Target, a bacterial VOC family protein: MLKFDHLALPVANCKRSRDWYLKTLGFKVEFENPRTKTIAIQDRAGFTIFLNQVADKIAGAKCTLVIQVKDVDRKHRELERKGIKFINPPQKLMWGYGAELADPDGYQINLWDKVSMRTRSGS

Starting design, a 69-residue minibinder: MSEDIEEFLRALREALEEAKRKGTPAEFRLDEDTVFIVQPDGFKFAEPTDPDEIMVRLSGGAQLTFRVE

The predicted pose of the binder on its target:
Amino acid sequence: MLKFDHLALPVANCKRSRDWYLKTLGFKVEFENPRTKTIAIQDRAGFTIFLNQVADKIAGAKCTLVIQVKDVDRKHRELERKGIKFINPPQKLMWGYGAELADPDGYQINLWDKVSMRTRSGS
Amino acid sequence: MSEDIEEFLRALREALEEAKRKGTPAEFRLDEDTVFIVQPDGFKFAEPTDPDEIMVRLSGGAQLTFRVE
């Protein structure tokens, strides 16, 4: 049986992306390699991202992280206070009630929660 | 390469080809709270990188790694 181990993301600036994920999604740094310009970050559940700095343009628009949170409206208020910008704040979208934001390189992140999805997606 | 990896690769390749034909995104469950969604034209290939490890390469250079537990 296979289990997910990590996601490797090419990024324009690994320190900028590191700071964004720590501030926005509660990640911590596991290690940094300045020579290769790679930073490994991990959240409390063990979800691991390797931020690999590259010189080329980033084409991040073809993939999306969909993350369940406890309360998407509350999470949105918290992130707004931290200056995080949303593509779409919590609202009824084509995929249900939730929010959409992008990381510094344009990788899209969708946030949702079970209660608001059940109670607010229909209208 | 283990039988688990061979089966995963075969199933993954079939699912991704189906997604391309239908024009629907592919979904990868990363953990209980997280799903990674890839558009039909966002997949490049998947290959074993270790007797117990598979790497999935996406358009733009993002990579997912799965391991036999």
């Amino acid at each position: 049986m296979l289990k997910f181990d990590h996601l490797a993301l090419p990024v324009a600036n690994c320190k900028r992306s590191r700071d964004w994920y720590l501030k926005t999604l509660g990640f911590k740094v596991e290690f940094e390699n300045p020579r290769t310009k790679t930073i490994a970050i991990q959240d409390r559940a063990g979800f691991t991202i390797f931020l690999n700095q590259v010189a080329d343009k980033i084409a991040g628009a073809k993939c999306t992280l969909v993350i369940q949170v406890k309360d998407v409206d509350r999470k949105h208020r918290e992130l707004e206070r931290k200056g995080i910008k949303f593509i779409n704040p919590p609202q009824k979208l084509m995929w249900g009630y939730g929010a959409e934001l992008a990381d510094p390189d344009g990788y899209q992140i969708n946030l949702w929660d079970k209660v608001s999805m059940r109670t607010r997606s229909g209208s | 390469m283990s039988e688990d990896i061979e089966e995963f690769l075969r199933a993954l390749r079939e699912a991704l080809e189906e997604a391309k034909r239908k024009g629907t995104p592919a979904e990868f469950r990363l953990d209980e709270d997280t799903v990674f969604i890839v558009q039909p034209d966002g997949f490049k290939f998947a290959e074993p990188t270790d007797p117990d490890e598979i790497m999935v390469r996406l358009s733009g250079g993002a990579q997912l790694t799965f391991r036999v537990e």

The site lay mainly along two stretches of the target, M1 to P10 and K62 to Q68, with F47 nearby. In the starting design, binder strand 5 (Q63 to E69) paired with the first stretch through backbone hydrogen bonds, and binder strand 2 and its flanking loops paired with the second. Binder helix 1 rested against target L2. Every structure and every effect on binding described here was predicted by computation, not measured.

The first candidate, Q63Y, was flagged for a large predicted loss of affinity. Binder Q63, in strand 5, made a backbone hydrogen bond with target A8. Tyrosine kept that bond and added packing against A8, so the contacts did not explain the loss.

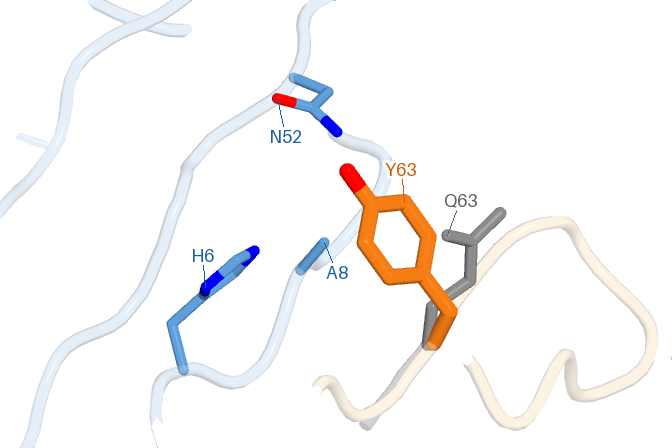
Binder mutation Q63Y, with the old side chain in gray, the new one in orange, and target H6, A8 and N52 in blue. In every panel, a dashed line is a polar contact in that particular model; a bond that most other predictions lack is treated as absent in the text.

The binder bearing R29K was predicted to engage the target far less tightly than the starting design. In strand 1, arginine had only grazed target F4, and lysine made no lasting contact. Elsewhere, binder F66 came off target L2, and binder R67 lost its salt bridge to target D5. Since the charge was unchanged, the arginine may have mattered indirectly, by supporting the binder's fold.

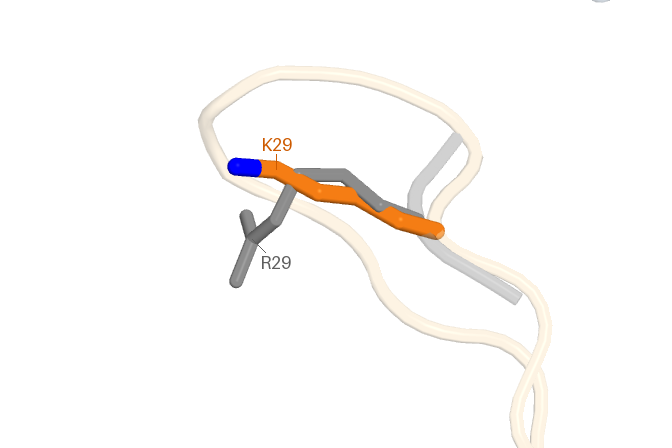
Binder mutation R29K, with no target residue near enough to draw.

When D41S was introduced, the computed verdict for binding was impairment. Binder D41, in a loop, had lain against target K62 and formed a salt bridge with it. The short, neutral serine did neither, and the bridge from binder R67 to target D5 also went. This suggested that a negative charge beside K62 was useful.

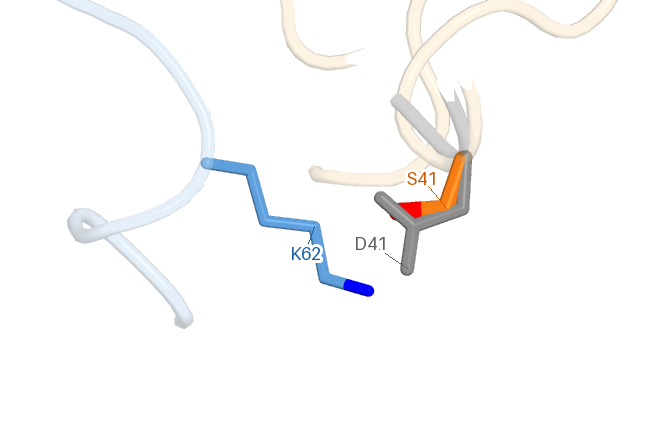
Binder mutation D41S beside target K62.

With V68W in place, the binder roughly matched the best design so far in predicted binding, and the mutation was not kept. Valine in strand 5 had touched target L2, while tryptophan covered both M1 and L2. Binder I54 lost its own contact with L2, so the larger ring may simply have traded one patch of packing for another.

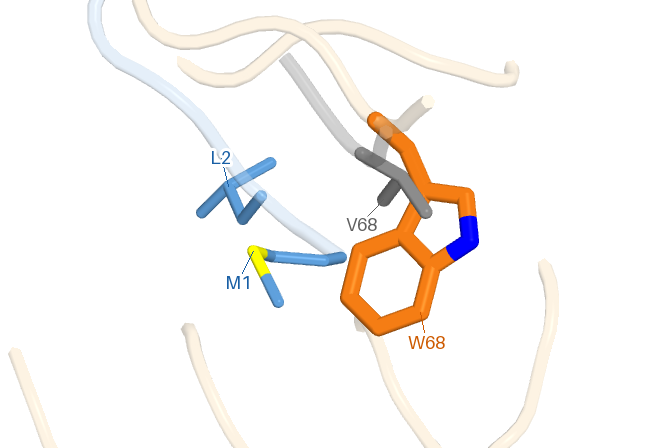
Binder mutation V68W with target M1 and L2.

V38L drew a flag for a predicted loss of affinity. Valine in strand 2 had only brushed target K62, and leucine held no steady contact. Packing shifted elsewhere, with binder L30 reaching target K3 and binder F36 reaching target F4. Meanwhile, binder L30 and T34 left target F47, and binder D33 lost its backbone bond to target Q68. Valine's branched shape favors strands and may have helped keep this one aligned.

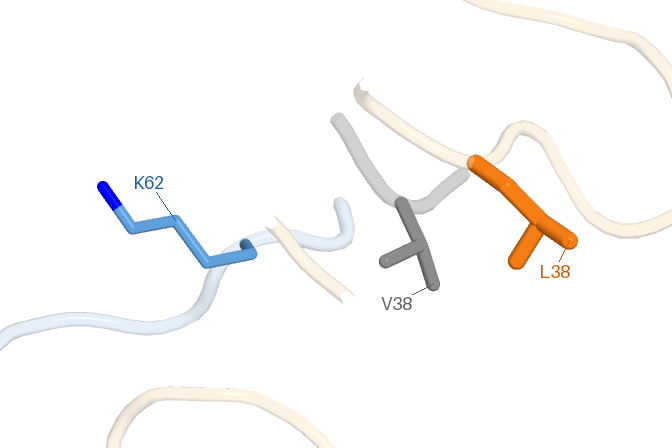
Binder mutation V38L near target K62.

The candidate bearing Q39T was modelled as binding far less tightly than the best design so far. Glutamine, in the loop after strand 2, had packed against target K62 and bonded to its backbone. Threonine lost both interactions. Backbone pairing of binder D33 and V35 with target Q68 and V66 also disappeared, as did the contact of binder T34 with target F47. A side chain branching so near the backbone may have distorted the end of the strand.

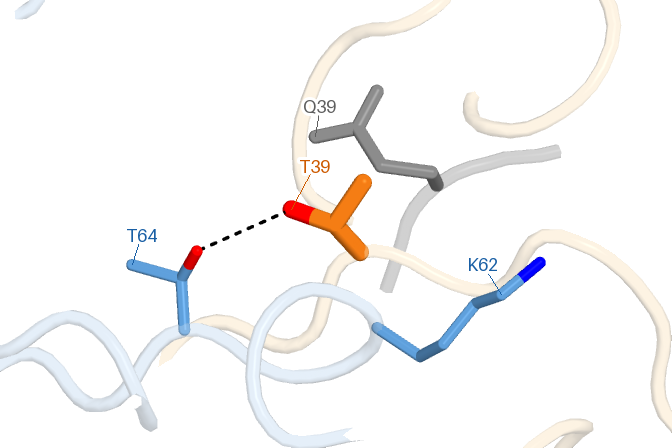
Binder mutation Q39T with target K62 and T64.

On introducing Q63L, the predicted verdict was impaired binding. Like tyrosine at this strand 5 position, leucine preserved the backbone bond to target A8 and added packing there, leaving no lost contact to blame. Together the two mutations suggested that the position preferred polar, flexible glutamine to hydrophobic bulk, with the larger ring tolerated least.

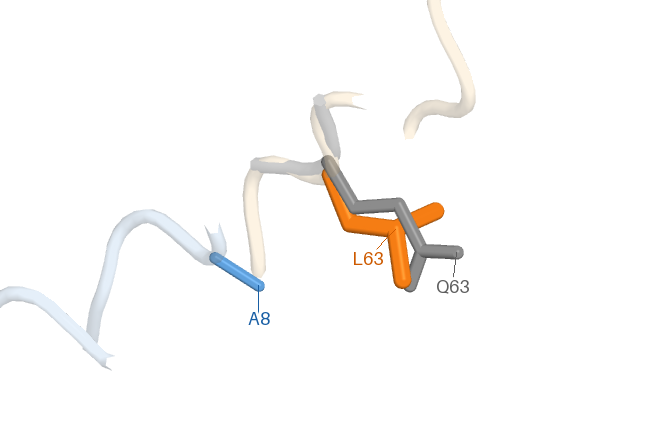
Binder mutation Q63L beside target A8.

With F66L in place, the binder fell far short of the best design so far in predicted binding. Phenylalanine in strand 5 had spread across target L2, K3 and F4. With leucine, the binder could not be placed reliably on the target, so there were no new contacts to read. The broad aromatic ring probably served as an anchor that a smaller hydrophobic group could not replace.

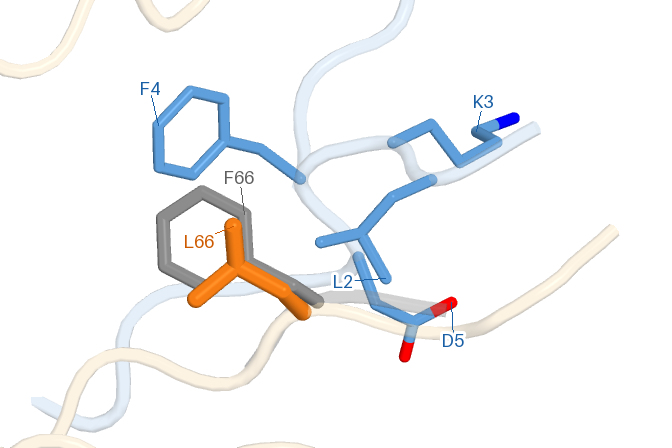
Binder mutation F66L with target L2, K3, F4 and D5.

The flag on V38D was a large predicted drop in affinity. Although valine made only glancing contact with target K62, aspartate left no dependable bound arrangement. Aspartate is charged and a poor strand former. Read alongside V38L, this pointed to a structural role for valine in strand 2.

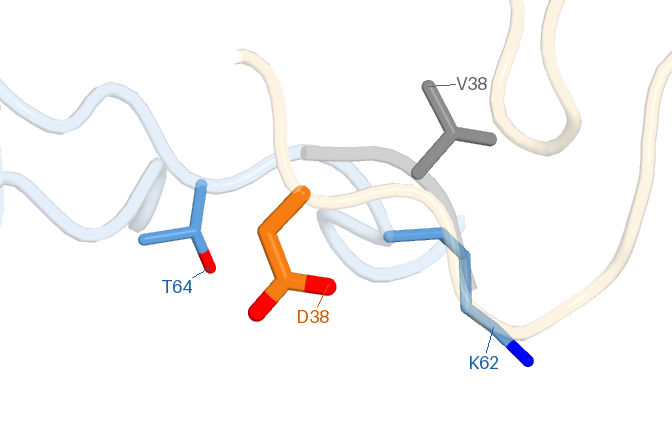
Binder mutation V38D near target K62 and T64.

The binder bearing F36Q was expected to hold the target far less tightly than the best design so far. Phenylalanine in strand 2 had nestled against target L7, C63 and L65, whereas glutamine touched V66 instead. Binder D33 and V35 lost their backbone bonds to target Q68 and V66, and binder V35 replaced T34 against target F47. A polar amide seemed a poor match for the hydrophobic patch spanning the two target strands.

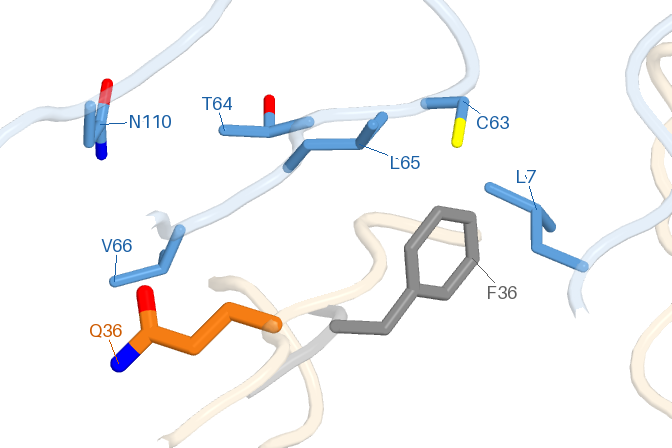
Binder mutation F36Q with target residues including L7, C63, L65 and V66.

Once L64V was introduced, the computed verdict was weaker binding. Leucine in strand 5 had reached both target F4 and L7, but valine reached only F4. The shorter side chain probably left part of this hydrophobic surface uncovered.

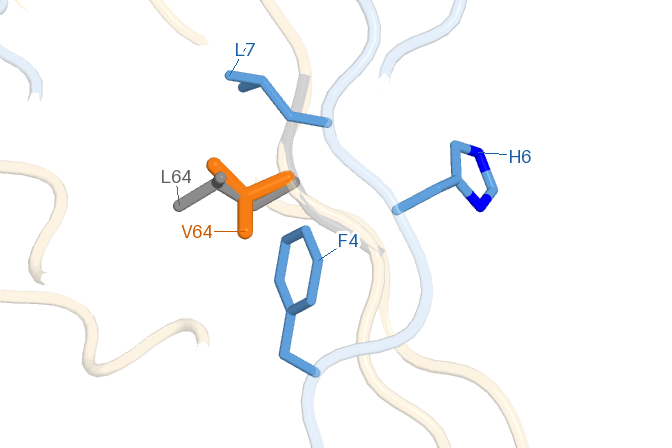
Binder mutation L64V with target F4, H6 and L7.

With L30H in place, predicted binding was about level with the best design so far, which remained the starting design. Histidine in strand 1 kept leucine's packing against target F4 and F47. Binder F8 gained contact with target M1, binder F28 with target F4, and binder D33 added a hydrogen bond to target Q68. Against that, binder L64 left target L7 and binder V68 left target L2. The gains and losses may have cancelled.

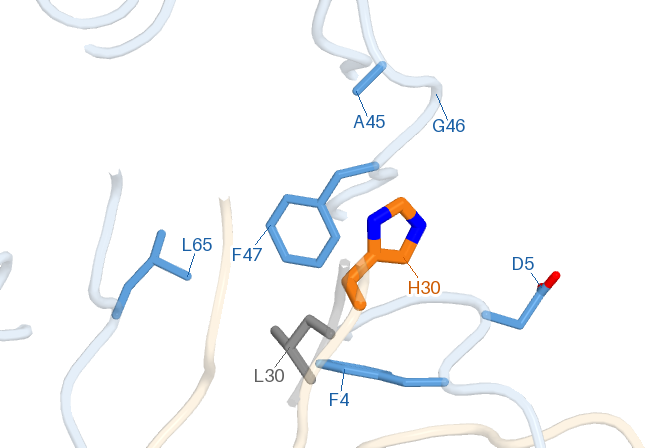
Binder mutation L30H with target residues including F4, A45, F47 and L65.

Q39E was flagged for a predicted gain in affinity and became the best design so far. Glutamate kept this loop position's backbone bond and packing with target K62. Unlike threonine, it preserved glutamine's length and shape, and it added a negative charge near the lysine. Electrostatic attraction was a plausible reason for the gain, although no new salt bridge appeared. All later candidates carried Q39E.

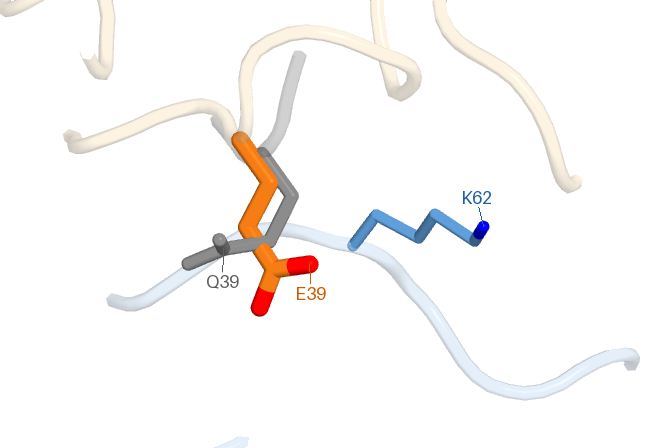
Binder mutation Q39E beside target K62.

The candidate bearing G42L was predicted to engage the target less tightly than the best design so far. The loop glycine had scarcely met target K62. Leucine packed against it, but binder D41 stopped doing so. Binder L64 also lost target F4, while binder T65 gained a hydrogen bond to target H6. Leucine may have crowded D41 or strained a turn that relied on glycine's flexibility.

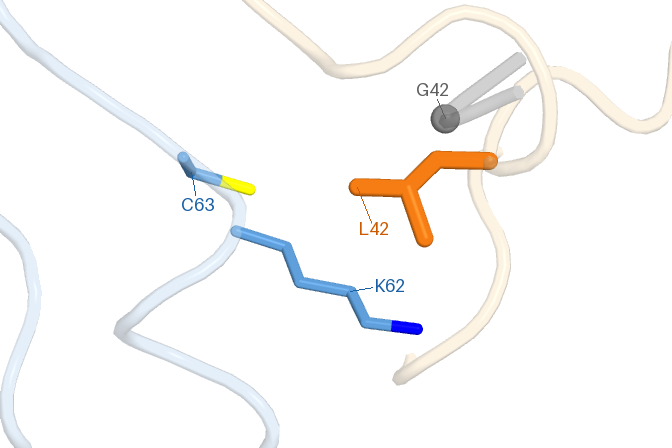
Binder mutation G42L with target K62 and C63.

When T34K was introduced, the predicted verdict for binding was improvement. Threonine in strand 2 had packed only against target F47. Lysine kept that contact, extended to target I67 and formed a salt bridge with target D43, while binder F8 picked up target M1. Lysine's long hydrocarbon stem and charged tip appeared to suit a hydrophobic surface with an acid at its edge. Q39E/T34K was carried forward as the best design so far.

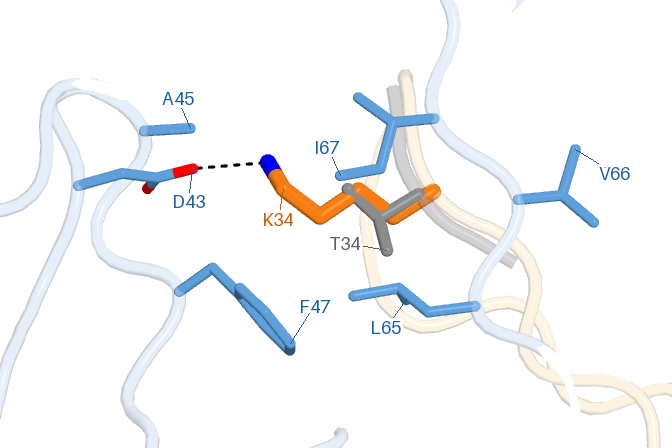
Binder mutation T34K with target residues including D43, F47 and I67.

With A62L in place, the binder about equalled the best design so far in computed binding, and alanine was retained. Alanine in strand 5 had skimmed target A8, L9 and P10. Leucine settled against target L9, P10, A61 and Y107, and binder T65 gained packing with target D5. The contacts did not explain why this broader coverage brought no benefit.

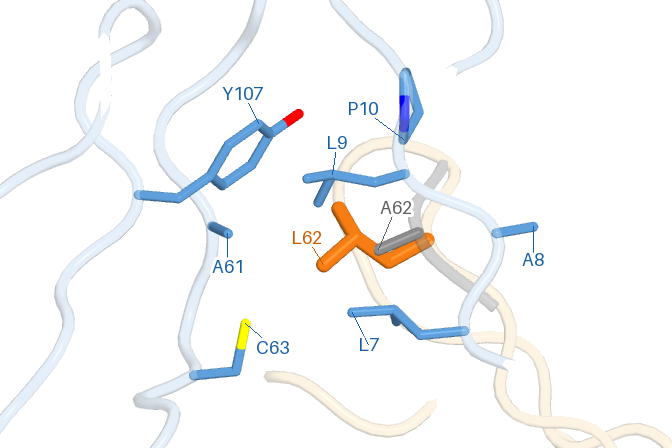
Binder mutation A62L with target residues including L9, P10, A61 and Y107.

E18D was flagged as making little difference to predicted affinity and was not kept. Neither glutamate nor aspartate at this helix 1 position made sustained contact with the target. A neutral result fitted a mutation that preserved the charge away from the interface.

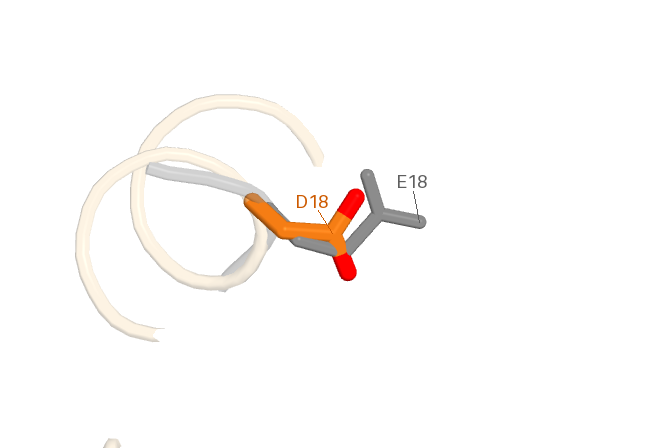
Binder mutation E18D, with no target residue close enough to show.

The binder bearing G61S was modelled as engaging the target far less tightly than the best design so far. Glycine and serine alike, in strand 5, only grazed target A8 and P10. Elsewhere, binder F8 lost target M1 and binder F66 lost target L2, although binder D31 also ceased to sit near the like charge of target D43. The position may have required a backbone shape or close fit that glycine allowed.

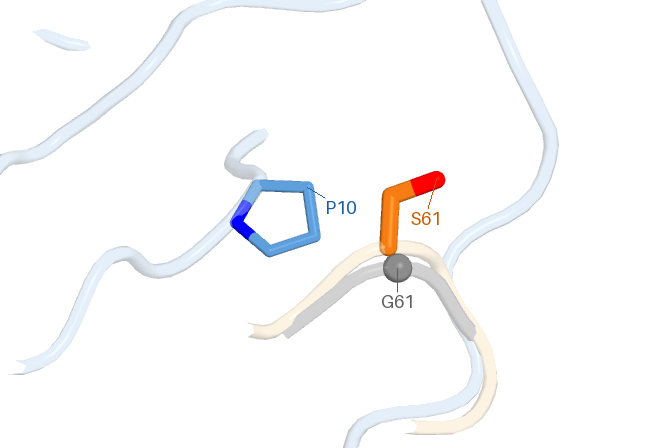
Binder mutation G61S near target P10.

On introducing E69S, the computed verdict for binding was essentially no change, and glutamate stayed. At the end of strand 5, glutamate had made a backbone bond with target M1, along with packing and a salt bridge to target K3. Serine gave up K3, kept the backbone bond and added a hydrogen bond to the M1 backbone. Either the new bond compensated or the terminal salt bridge had contributed little.

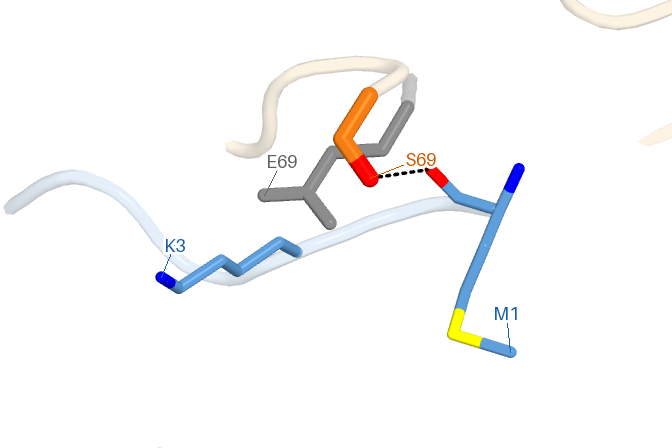
Binder mutation E69S with target M1 and K3.

The best design overall was Q39E/T34K, which had a confidently modelled interface and was predicted to bind better than the start: MSEDIEEFLRALREALEEAKRKGTPAEFRLDEDKVFIVEPDGFKFAEPTDPDEIMVRLSGGAQLTFRVE

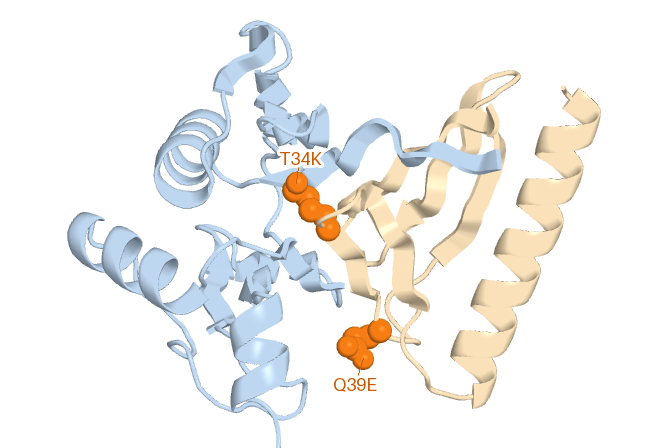
The whole final complex, with the target in pale blue, the binder in pale orange and the Q39E/T34K side chains as orange spheres.

For this target, the predictions favored a binder that paired strand 5 with target M1 to A8, and strand 2 and its loops with target K62 to Q68, then covered the adjoining hydrophobic surface. That meant phenylalanine at binder 66 against target L2, K3 and F4, phenylalanine at binder 36 against target L7, C63 and L65, and leucine's reach at binder 64 for target F4 and L7. They also favored complementary charges, with acidic binder residues at 39 and 41 beside target K62 and lysine at binder 34 reaching target D43.

The predictions disfavored shrinking the hydrophobic anchors or making them polar, placing hydrophobic bulk at binder 63 or 42, and putting threonine at 39. Binder R29, V38 and G61 were best left alone despite hardly touching the target. The mutations tried at binder 18, 30, 62, 68 and 69 were tolerated without benefit, and extra packing alone was no guarantee of better predicted binding. The predicted gains came from adding a complementary charge while leaving the backbone pairing intact.